Reading an antibody interface on an ArsR family regulator

The target, an ArsR family transcriptional regulator from Bacillota: MASDIWVMQAEIFKAVGHPTRVRIVESLRDGERCVCEIMAELELEQSNVSQHLAVLKKAGILGSRKDGMKMMYWVRQDAAFRMLDHAREILLQQAHERLELLNQ

The starting antibody Fv: VH: QVQLVESGGGLVKPGGSLRLSCVSSGFTFDHSLVSWVRQAPGGGLEWVANIRPGGGEIYYVDSVKGRFTSSRDNTKNSLFLQLNSLRAEDTGIYYCTRSGYGPENWGQGTLVTVSS VL: DVVLTQSPLSLPVILGQPASISCRSSQSLLLSYRIRYLNWFQQRPGQSPRRLIYKVSNRASGVPERFSGSGSGTDFTLEISRVEAEDVGIYYCMQSSLDSSTFGQGTKVEIK

Here is the predicted structure of the unmutated complex.
């Protein structure tokens, strides 16, 4: 089904559309990290983090490489960060509007 | 061991240009966010630019937008900063940094002096 | 623009005594549009800056335990539990973000 661009686009959103996966992508803004660093940052077990990393990698959001005994992950394209930024912008605007309503 | 070595500083007249280089080693440069930070003669530090690992967007402090251009060559583990239309206020020590939740590793700096 | 204001700007200290430096942000770093990391740096005379603390309270590798960071939102503190002679220098707080990073003005620490 190589002709279904909106299906492919939806798969990108599905891959990012999980709280843990949002946190993983956010933790990688400054560059690559090993699974151990991601686990520590998110305070999650390795099996849980590995499952989410696999989803993100399959969708092409993350790359990975082996560095000695460690698996390193990074965000392949800055566009993934912009998706998260726009979602955050929507949430901040909604919070602003709610605060203005409550102050009336 | 992480190393960052800046070069290319010097004395230049207002309106002049310089090209700074930073050569790095001891980390995976092509997967790291790298930055330029400068320090004025009075000691104040100012972030200048962030250059993302993937060669994506490059972010600059407002005071240098349109005048400074940064680039990276991942095959040479090198970061560059082209300084154009220099002003006296651009005088300072320019540092190259590797980021890990902010500048984790710093070079020794290279001095840029803009004076008549 | 996120402005960081350090207090004090000059801090005379007594060896073996505690010392504390405040950093205040003009905007909450917790509720920012972009993720912003709070860092502390030390610059000894004649040297490049060295990171002490990242993400508010995490000590960088090789940093003595006498240094600690705390705070949240807009108010952040660097503490030195027992000042040593080697702690002389200028200390900076910094908020790090992808598209805009800023430093505090610096606090000069000197032995009395």
């Amino acid at each position: 089904m190589a002709s279904d661009i909106w299906v492919m686009q939806a798969e990108i959103f599905k891959a990012v559309g999980h709280p843990t996966r949002v946190r993983i992508v956010e933790s990688l803004r400054d560059g690559e990290r090993c699974v151990c660093e991601i686990m520590a940052e998110l305070e999650l077990e390795q099996s849980n983090v590995s499952q989410h990393l696999a989803v993100l990698k399959k969708a092409g959001i993350l790359g990975s490489r082996k560095d000695g005994m460690k698996m390193m992950y990074w965000v392949r394209q800055d566009a993934a960060f912009r998706m998260l930024d726009h979602a955050r912008e929507i949430l901040l605007q909604q919070a602003h509007e709610r605060l203005e309503l409550l102050n009336q | 061991q992480v190393q960052l070595v800046e070069s290319g500083g010097g004395l230049v007249k207002p309106g002049g240009s310089l090209r700074l280089s930073c050569v790095s080693s001891g980390f995976t440069f092509d997967h790291s966010l790298v930055s330029w930070v400068r320090q004025a003669p009075g000691g104040g530090l100012e972030w200048v630019a962030n250059i993302r690992p993937g060669g994506g967007e490059i972010y600059y402090v407002d005071s240098v937008k349109g005048r400074f251009t940064s680039s990276r060559d991942n095959t040479k583990n090198s970061l560059f900063l082209q300084l154009n239309s220099l002003r006296a206020e651009d005088t300072g020590i320019y540092y190259c940094t590797r980021s890990g939740y902010g500048p984790e590793n710093w070079g020794q700096g290279t001095l840029v002096t803009v004076s008549s | 623009d996120v402005v960081l204001t350090q207090s004090p700007l000059s801090l005379p200290v007594i060896l073996g005594q505690p010392a504390s430096i405040s950093c205040r942000s003009s905007q909450s770093l917790l509720l920012s549009y972009r993720i912003r990391y709070l860092n502390w740096f030390q610059q000894r005379p004649g040297q490049s800056p060295r990171r002490l603390i990242y993400k508010v309270s995490n000590r960088a590798s090789g940093v003595p335990e006498r240094f600690s960071g705390s705070g949240s939102g807009t108010d952040f503190t660097l503490e030195i539990s027992r000042v040593e002679a080697e702690d002389v220098g200028i200390y900076y707080c910094m908020q790090s973000s992808l598209d805009s990073s800023t430093f505090g003005q610096g606090t000069k620490v000197e032995i009395k």

The site is mostly helical and rich in charge. It takes in target residues E26 to R33, E41, R65, W74 to D78, and a helical face running from F81 to Q93. Binder residues are marked VH or VL, all others belong to the target, and numbering is sequential along each chain rather than by an antibody scheme. All structures and binding effects here are predicted by computer, not measured in a laboratory. Each design is built on and compared with the incumbent, the best so far, initially the starting Fv.

1. The starting Fv has no reliable placement on the target, so its residues have no assignable contacts. What does VH H31->Y / VL R34->V, in the two CDR1 loops, do? Result: Predicted affinity decreases, and both mutations are dropped. The placement stays uncertain, so contacts offer no explanation.

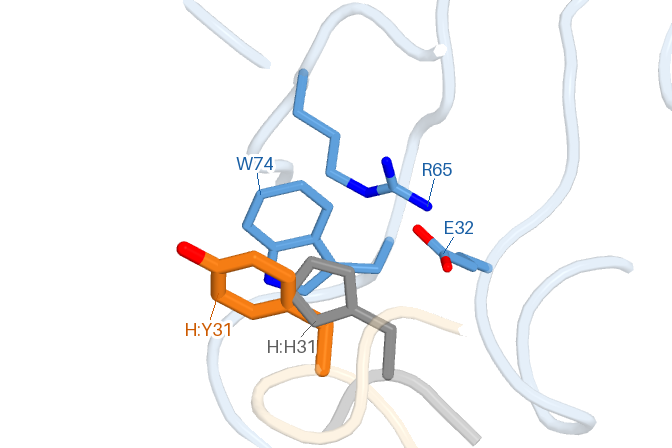
VH H31->Y near target E32, R65 and W74, with the old side chain gray, the new one orange and target residues blue. Each close-up shows one of several predicted models, with close polar atoms joined by dashes; the description keeps to bonds found in a majority of the models.

2. From the same unplaced start, how does VH H31->Y / VL I35->P, again in the CDR1 loops, compare? Result: It comes out ahead in the prediction and becomes the incumbent. VH Y31 lies against E32, R65 and W74, with a backbone-to-backbone hydrogen bond to E32, while VL P35 rests on R29 and R88. The tyrosine ring plausibly suits these broad side chains, and proline may stiffen its loop. Design 1 also has the tyrosine, so the accompanying mutation matters.

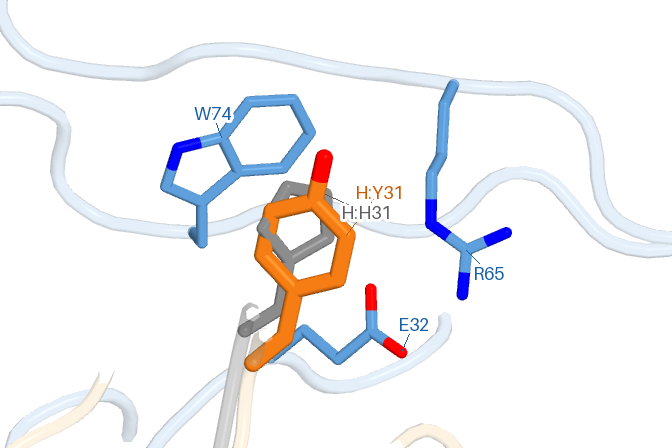
VH H31->Y beside target E32, R65 and W74.

3. VH Y101 in CDR-H3 contacts S27, R33 and E41, hydrogen-bonding to E41 and, through backbone, to D30. VL Y33 lies on D85 and E89. What follows from VH Y101->V / VL Y33->T? Result: Predicted affinity decreases sharply, and no clear binding mode remains. The short, branched replacements may fail to reach these partners, though neither can be singled out.

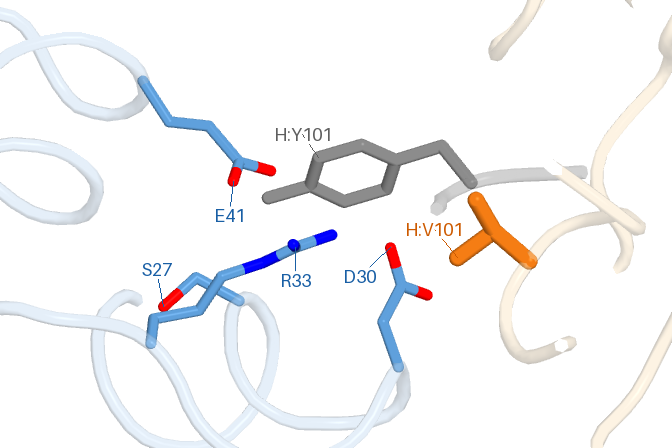
VH Y101->V with target S27, D30, R33 and E41.

4. In CDR-H1, VH T28 hydrogen-bonds to E32 and R65, VH Y31 covers E32, R65 and W74, and VH S32 grazes D30. VL Y33 meets D85 and E89. How does VH T28->L / VH Y31->F / VH S32->N / VL Y33->F fare? Result: The set is predicted to be very damaging and leaves the placement unresolved. Every mutation removes a hydroxyl, a plausible cost on so polar a surface.

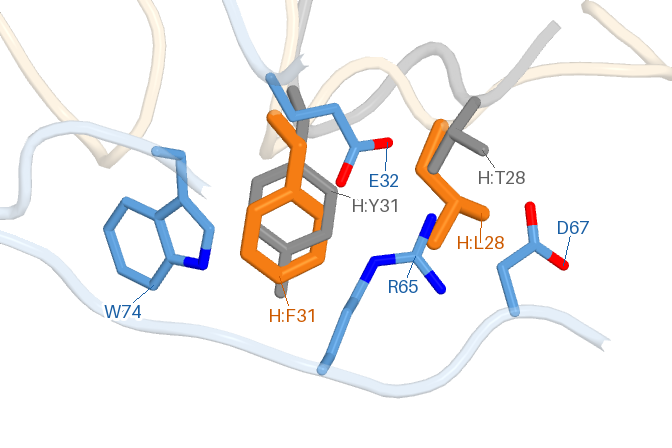
VH Y31->F and VH T28->L with target E32, R65, D67 and W74.

5. VH Y31 sits on E32, R65 and W74, and VH R52 in CDR-H2 forms a salt bridge with D78. What about VH Y31->I / VH R52->Y? Result: It falls far behind in the prediction, with no dependable pose. Losing the flat ring, the charge pair or both could be responsible.

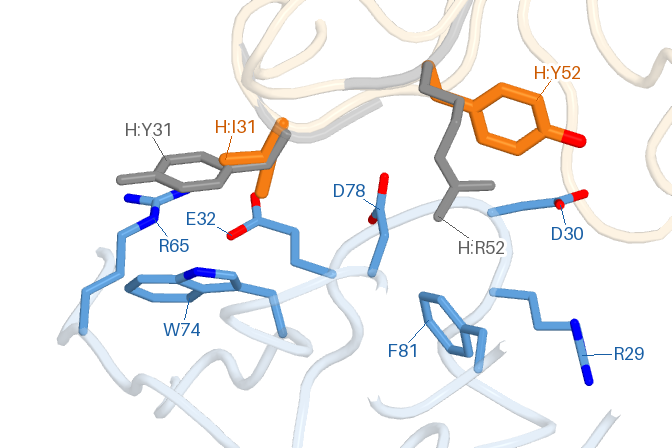
VH Y31->I and VH R52->Y laid onto the incumbent's pose, with target R29, D30, E32, R65, W74, D78 and F81.

6. VH Y101 engages S27, D30, R33 and E41, while VH E104, also in CDR-H3, has no lasting contact. VL R34 pairs with D85 but lies near the like-charged R29, and VL Y37 brushes E26 and R29. What is the effect of VH Y101->N / VH E104->R / VL R34->I / VL Y37->S? Result: Predicted affinity increases greatly, making this the incumbent. VH R104 forms a salt bridge with D30 and hydrogen-bonds to the backbone of D30 and E32. VH N101 rests on D30 and keeps the backbone hydrogen bond. VL I34 only skims R82, D85 and R88, and VL S37 has no steady partner. The pose shifts: VH Y31 leaves E32 and reaches R76, while VH T28 gains W74 and loses its bond to R65. Better charge matching at this acidic loop and less repulsion at R29 are likely reasons, but the mutations share the credit.

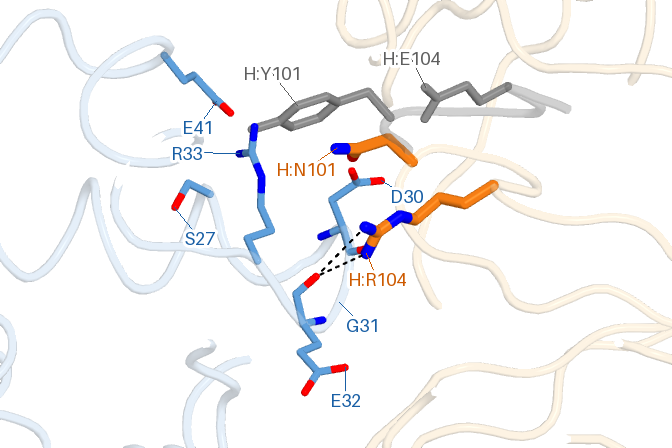
VH Y101->N and VH E104->R with target S27, D30, G31, E32, R33 and E41.

7. The framework residue VL Y54 hydrogen-bonds to R33. How does VL Y54->R compare? Result: It comes out behind in the prediction and is not kept. The arginine forms salt bridges with D30 and E41 but sits close to the positive R33. Meanwhile VH R104 loses its salt bridge to D30, and VH N101 its packing there. The new charge seems to compete for a partner already in use.

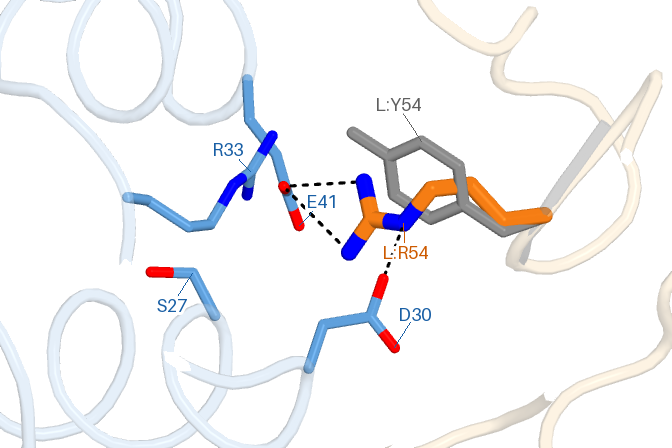
VL Y54->R with target S27, D30, R33 and E41.

8. VH T28 contacts E32 and W74. VL I34 skims R82, D85 and R88, VL P35 rests on R29 and R88, and VL Y54 bonds to R33. What does VH T28->I / VL I34->G / VL P35->D / VL Y54->K do? Result: Predicted affinity drops steeply, and the Fv has no settled position. CDR-L1 may loosen with glycine added and proline gone, and lysine could repel R33.

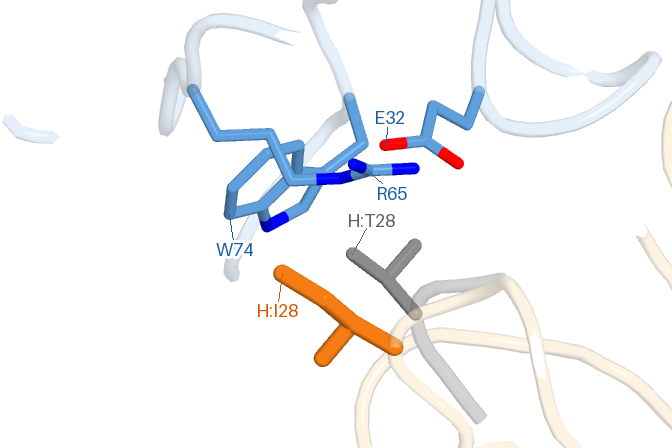
VH T28->I laid onto the incumbent's pose, with target E32, R65 and W74.

9. VH R52 pairs with D78 but also lies against the like-charged R82, and VL P35 contacts R29 and R88. How does VH R52->D / VL P35->I fare? Result: The pair is predicted to be highly damaging, yielding no credible pose. Aspartate might suit R82 but would face the acidic D78, and losing proline may add to the cost.

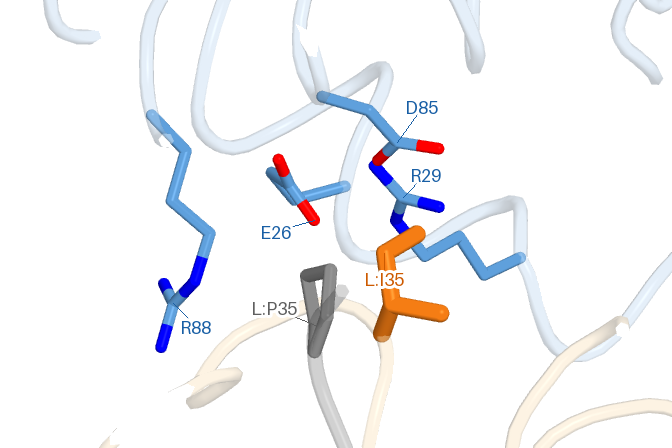
VL P35->I laid onto the incumbent's pose, with target E26, R29, D85 and R88.

10. VH P53 in CDR-H2 touches D78. What follows from VH P53->F? Result: The mutation is predicted to be advantageous and joins the incumbent. The phenylalanine spreads across Q77, D78 and F81, and VH R52 stops packing against R82. As the sole mutation it earns the credit, probably by covering surface that proline cannot reach, including the aromatic F81.

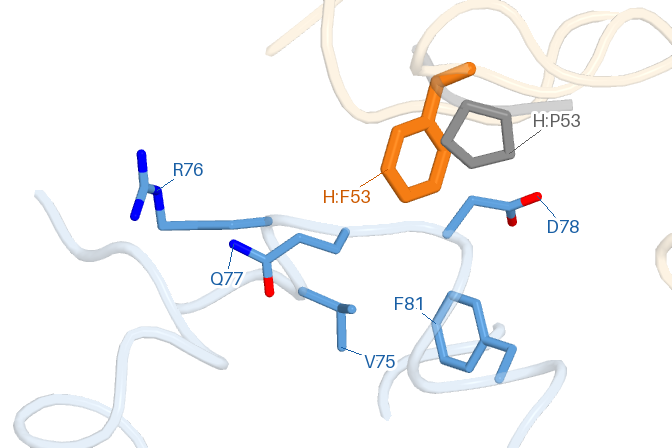
VH P53->F with target V75, R76, Q77, D78 and F81.

11. VH F27 grazes E32, VL L30 and VL S32 make backbone hydrogen bonds with R88, and VL Y54 bonds to R33. What about VH F27->D / VL L30->M / VL S32->T / VL Y54->G? Result: The design lands far behind in the prediction, its placement uncertain. Glycine cannot replace the tyrosine's bond, and aspartate near E32 may be repelled.

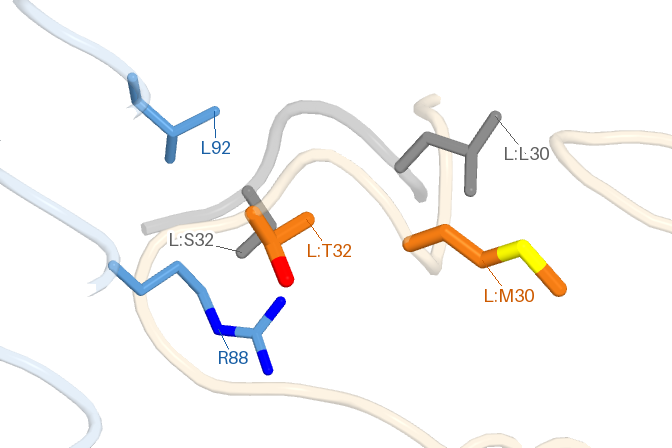
VL S32->T and VL L30->M with target R88 and L92.

12. VH R98 and VL L31 lightly touch E32 and L92, respectively. VL Y54 bonds to R33, and VL K55 in CDR-L2 pairs with E41. How does VH R98->T / VL L31->P / VL Y54->W / VL K55->R compare? Result: Predicted affinity decreases greatly, with no trustworthy pose to show why. Tryptophan lacks the tyrosine hydroxyl, but altered loop shapes could matter as much.

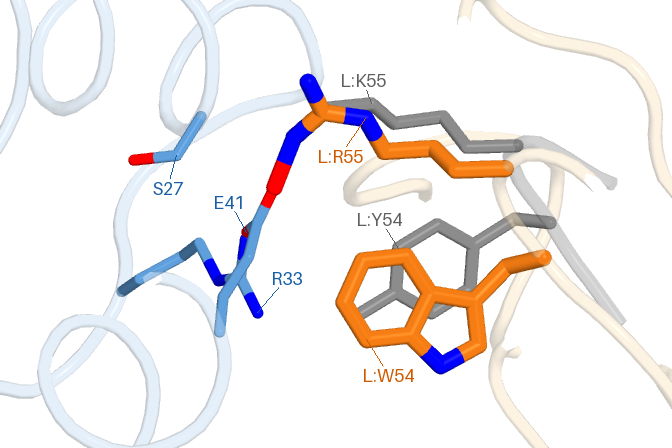
VL K55->R and VL Y54->W with target S27, R33 and E41.

13. VH F53 covers Q77, D78 and F81, and VH R104 holds D30 and E32. VL L30 has a backbone bond with R88, and VL D99 in CDR-L3 pairs with R82. What does VH F53->L / VH R104->K / VL L30->I / VL D99->M do? Result: It is predicted to be severely damaging, and no clear pose emerges. Giving up an aromatic ring, a guanidinium group and a salt bridge together may be too much.

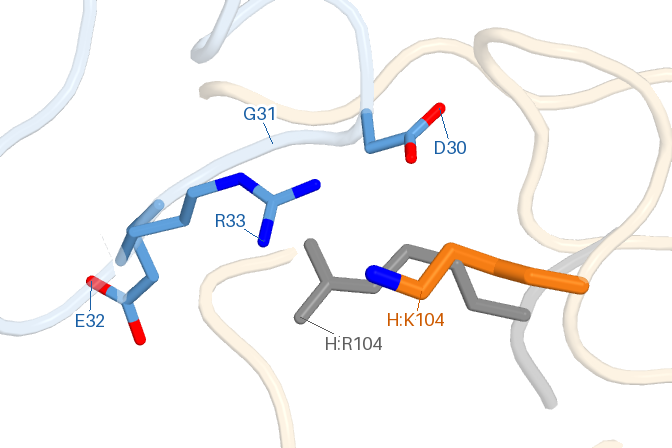
VH R104->K with target D30, G31, E32 and R33.

14. VH Y59 in CDR-H2 hydrogen-bonds to R82, and VH R104 bonds to D30 and E32. How does VH Y59->L / VH R104->K fare? Result: It finishes well behind in the prediction, by a large margin. Leucine only brushes R82. Lysine still contacts D30 and bonds to its backbone, but lacks the salt bridge and the bond to E32. VH F53 slides from F81 toward R76, and VH T28 loses its packing. Charge alone apparently cannot reproduce arginine's branched hydrogen bonding, though the lost tyrosine may also contribute.

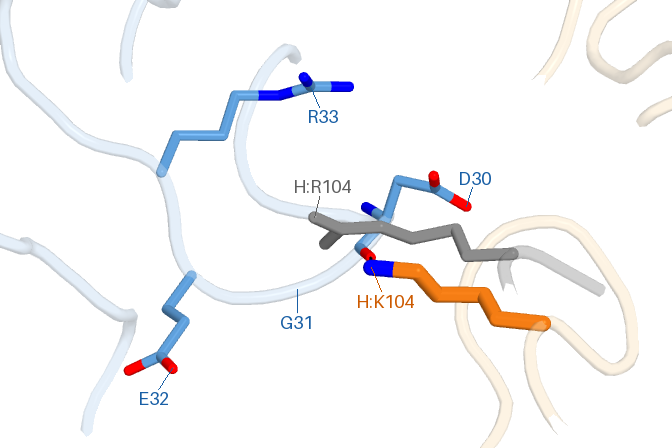
VH R104->K beside target D30, G31, E32 and R33.

15. VH T28 bonds to E32 and touches W74, and VH F53 covers Q77, D78 and F81. VH G100 grazes R29 and D30, and VL I34 skims R82, D85 and R88. What follows from VH T28->V / VH F53->W / VH G100->D / VL I34->V? Result: Predicted affinity falls sharply, and the placement becomes unreliable. Valine forfeits the threonine's hydrogen bond, tryptophan may be too bulky, and aspartate brings negative charge toward D30.

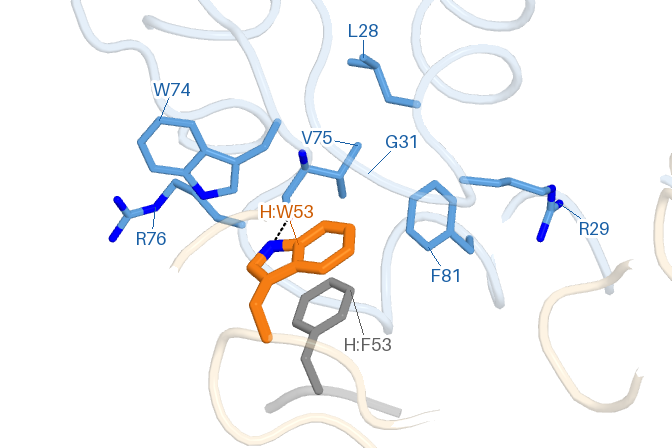
VH F53->W with target L28, R29, G31, W74, V75, R76 and F81.

16. VH S99 lightly touches D30, and VH R104 holds both D30 and E32. What about VH S99->L / VH R104->Y? Result: The pair is predicted to be very damaging, leaving no convincing pose. Tyrosine cannot form the salt bridge, and leucine may crowd the loop.

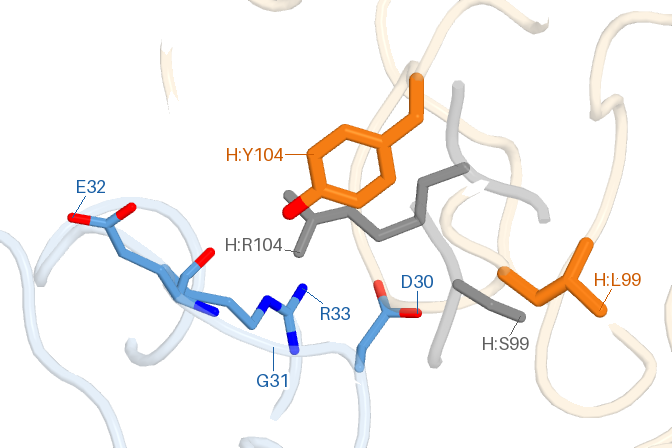
VH R104->Y and VH S99->L laid onto the incumbent's pose, with target D30, G31, E32 and R33.

The best overall is design 10, which carries VH H31->Y / VH P53->F / VH Y101->N / VH E104->R / VL R34->I / VL I35->P / VL Y37->S. It is far ahead of the start in the prediction, although its modelled interface is only moderately certain.

Its sequence: VH: QVQLVESGGGLVKPGGSLRLSCVSSGFTFDYSLVSWVRQAPGGGLEWVANIRFGGGEIYYVDSVKGRFTSSRDNTKNSLFLQLNSLRAEDTGIYYCTRSGNGPRNWGQGTLVTVSS VL: DVVLTQSPLSLPVILGQPASISCRSSQSLLLSYIPRSLNWFQQRPGQSPRRLIYKVSNRASGVPERFSGSGSGTDFTLEISRVEAEDVGIYYCMQSSLDSSTFGQGTKVEIK

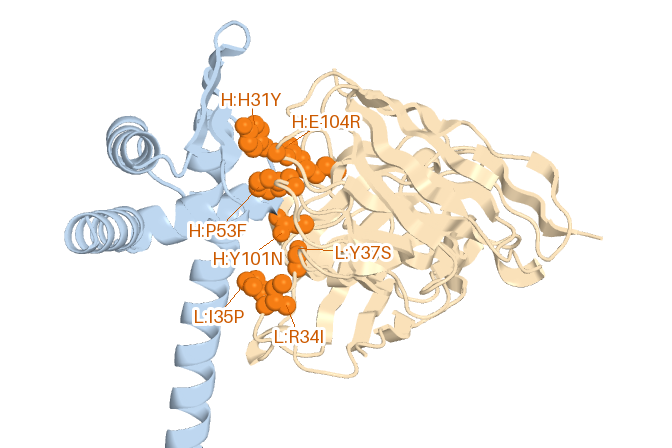
The whole final complex, with the target pale blue, the binder pale orange and side chains that differ from the start as orange spheres.

What does this target want from a binder? At the acidic D30 to E32 loop, the predictions favor arginine at VH 104, supported by asparagine at VH 101 and threonine at VH 28. They favor aromatic rings at VH 53, over Q77 to F81, and VH 31, over W74 and R76. Neutral tyrosines at VL 54 and VH 59 hydrogen-bond to R33 and R82. The salt bridges to keep join VH R52 to D78, VL R51 to D30, VL K55 to E41 and VL D99 to R82. Along the helices, VL P35 rests on R29 and R88, VL L98 on R29 and F81, and VL Y33 on E89 and L92, while VL L30 and VL S32 offer backbone bonds to R88.

The predictions disfavor positive charge beside R33, new acids facing acidic target residues, loss of interface hydroxyls, and lysine or tyrosine at VH 104. Only the preferences for phenylalanine over proline at VH 53 and tyrosine over arginine at VL 54 rest on single mutations; the rest are inferred from combined changes and modelled contacts.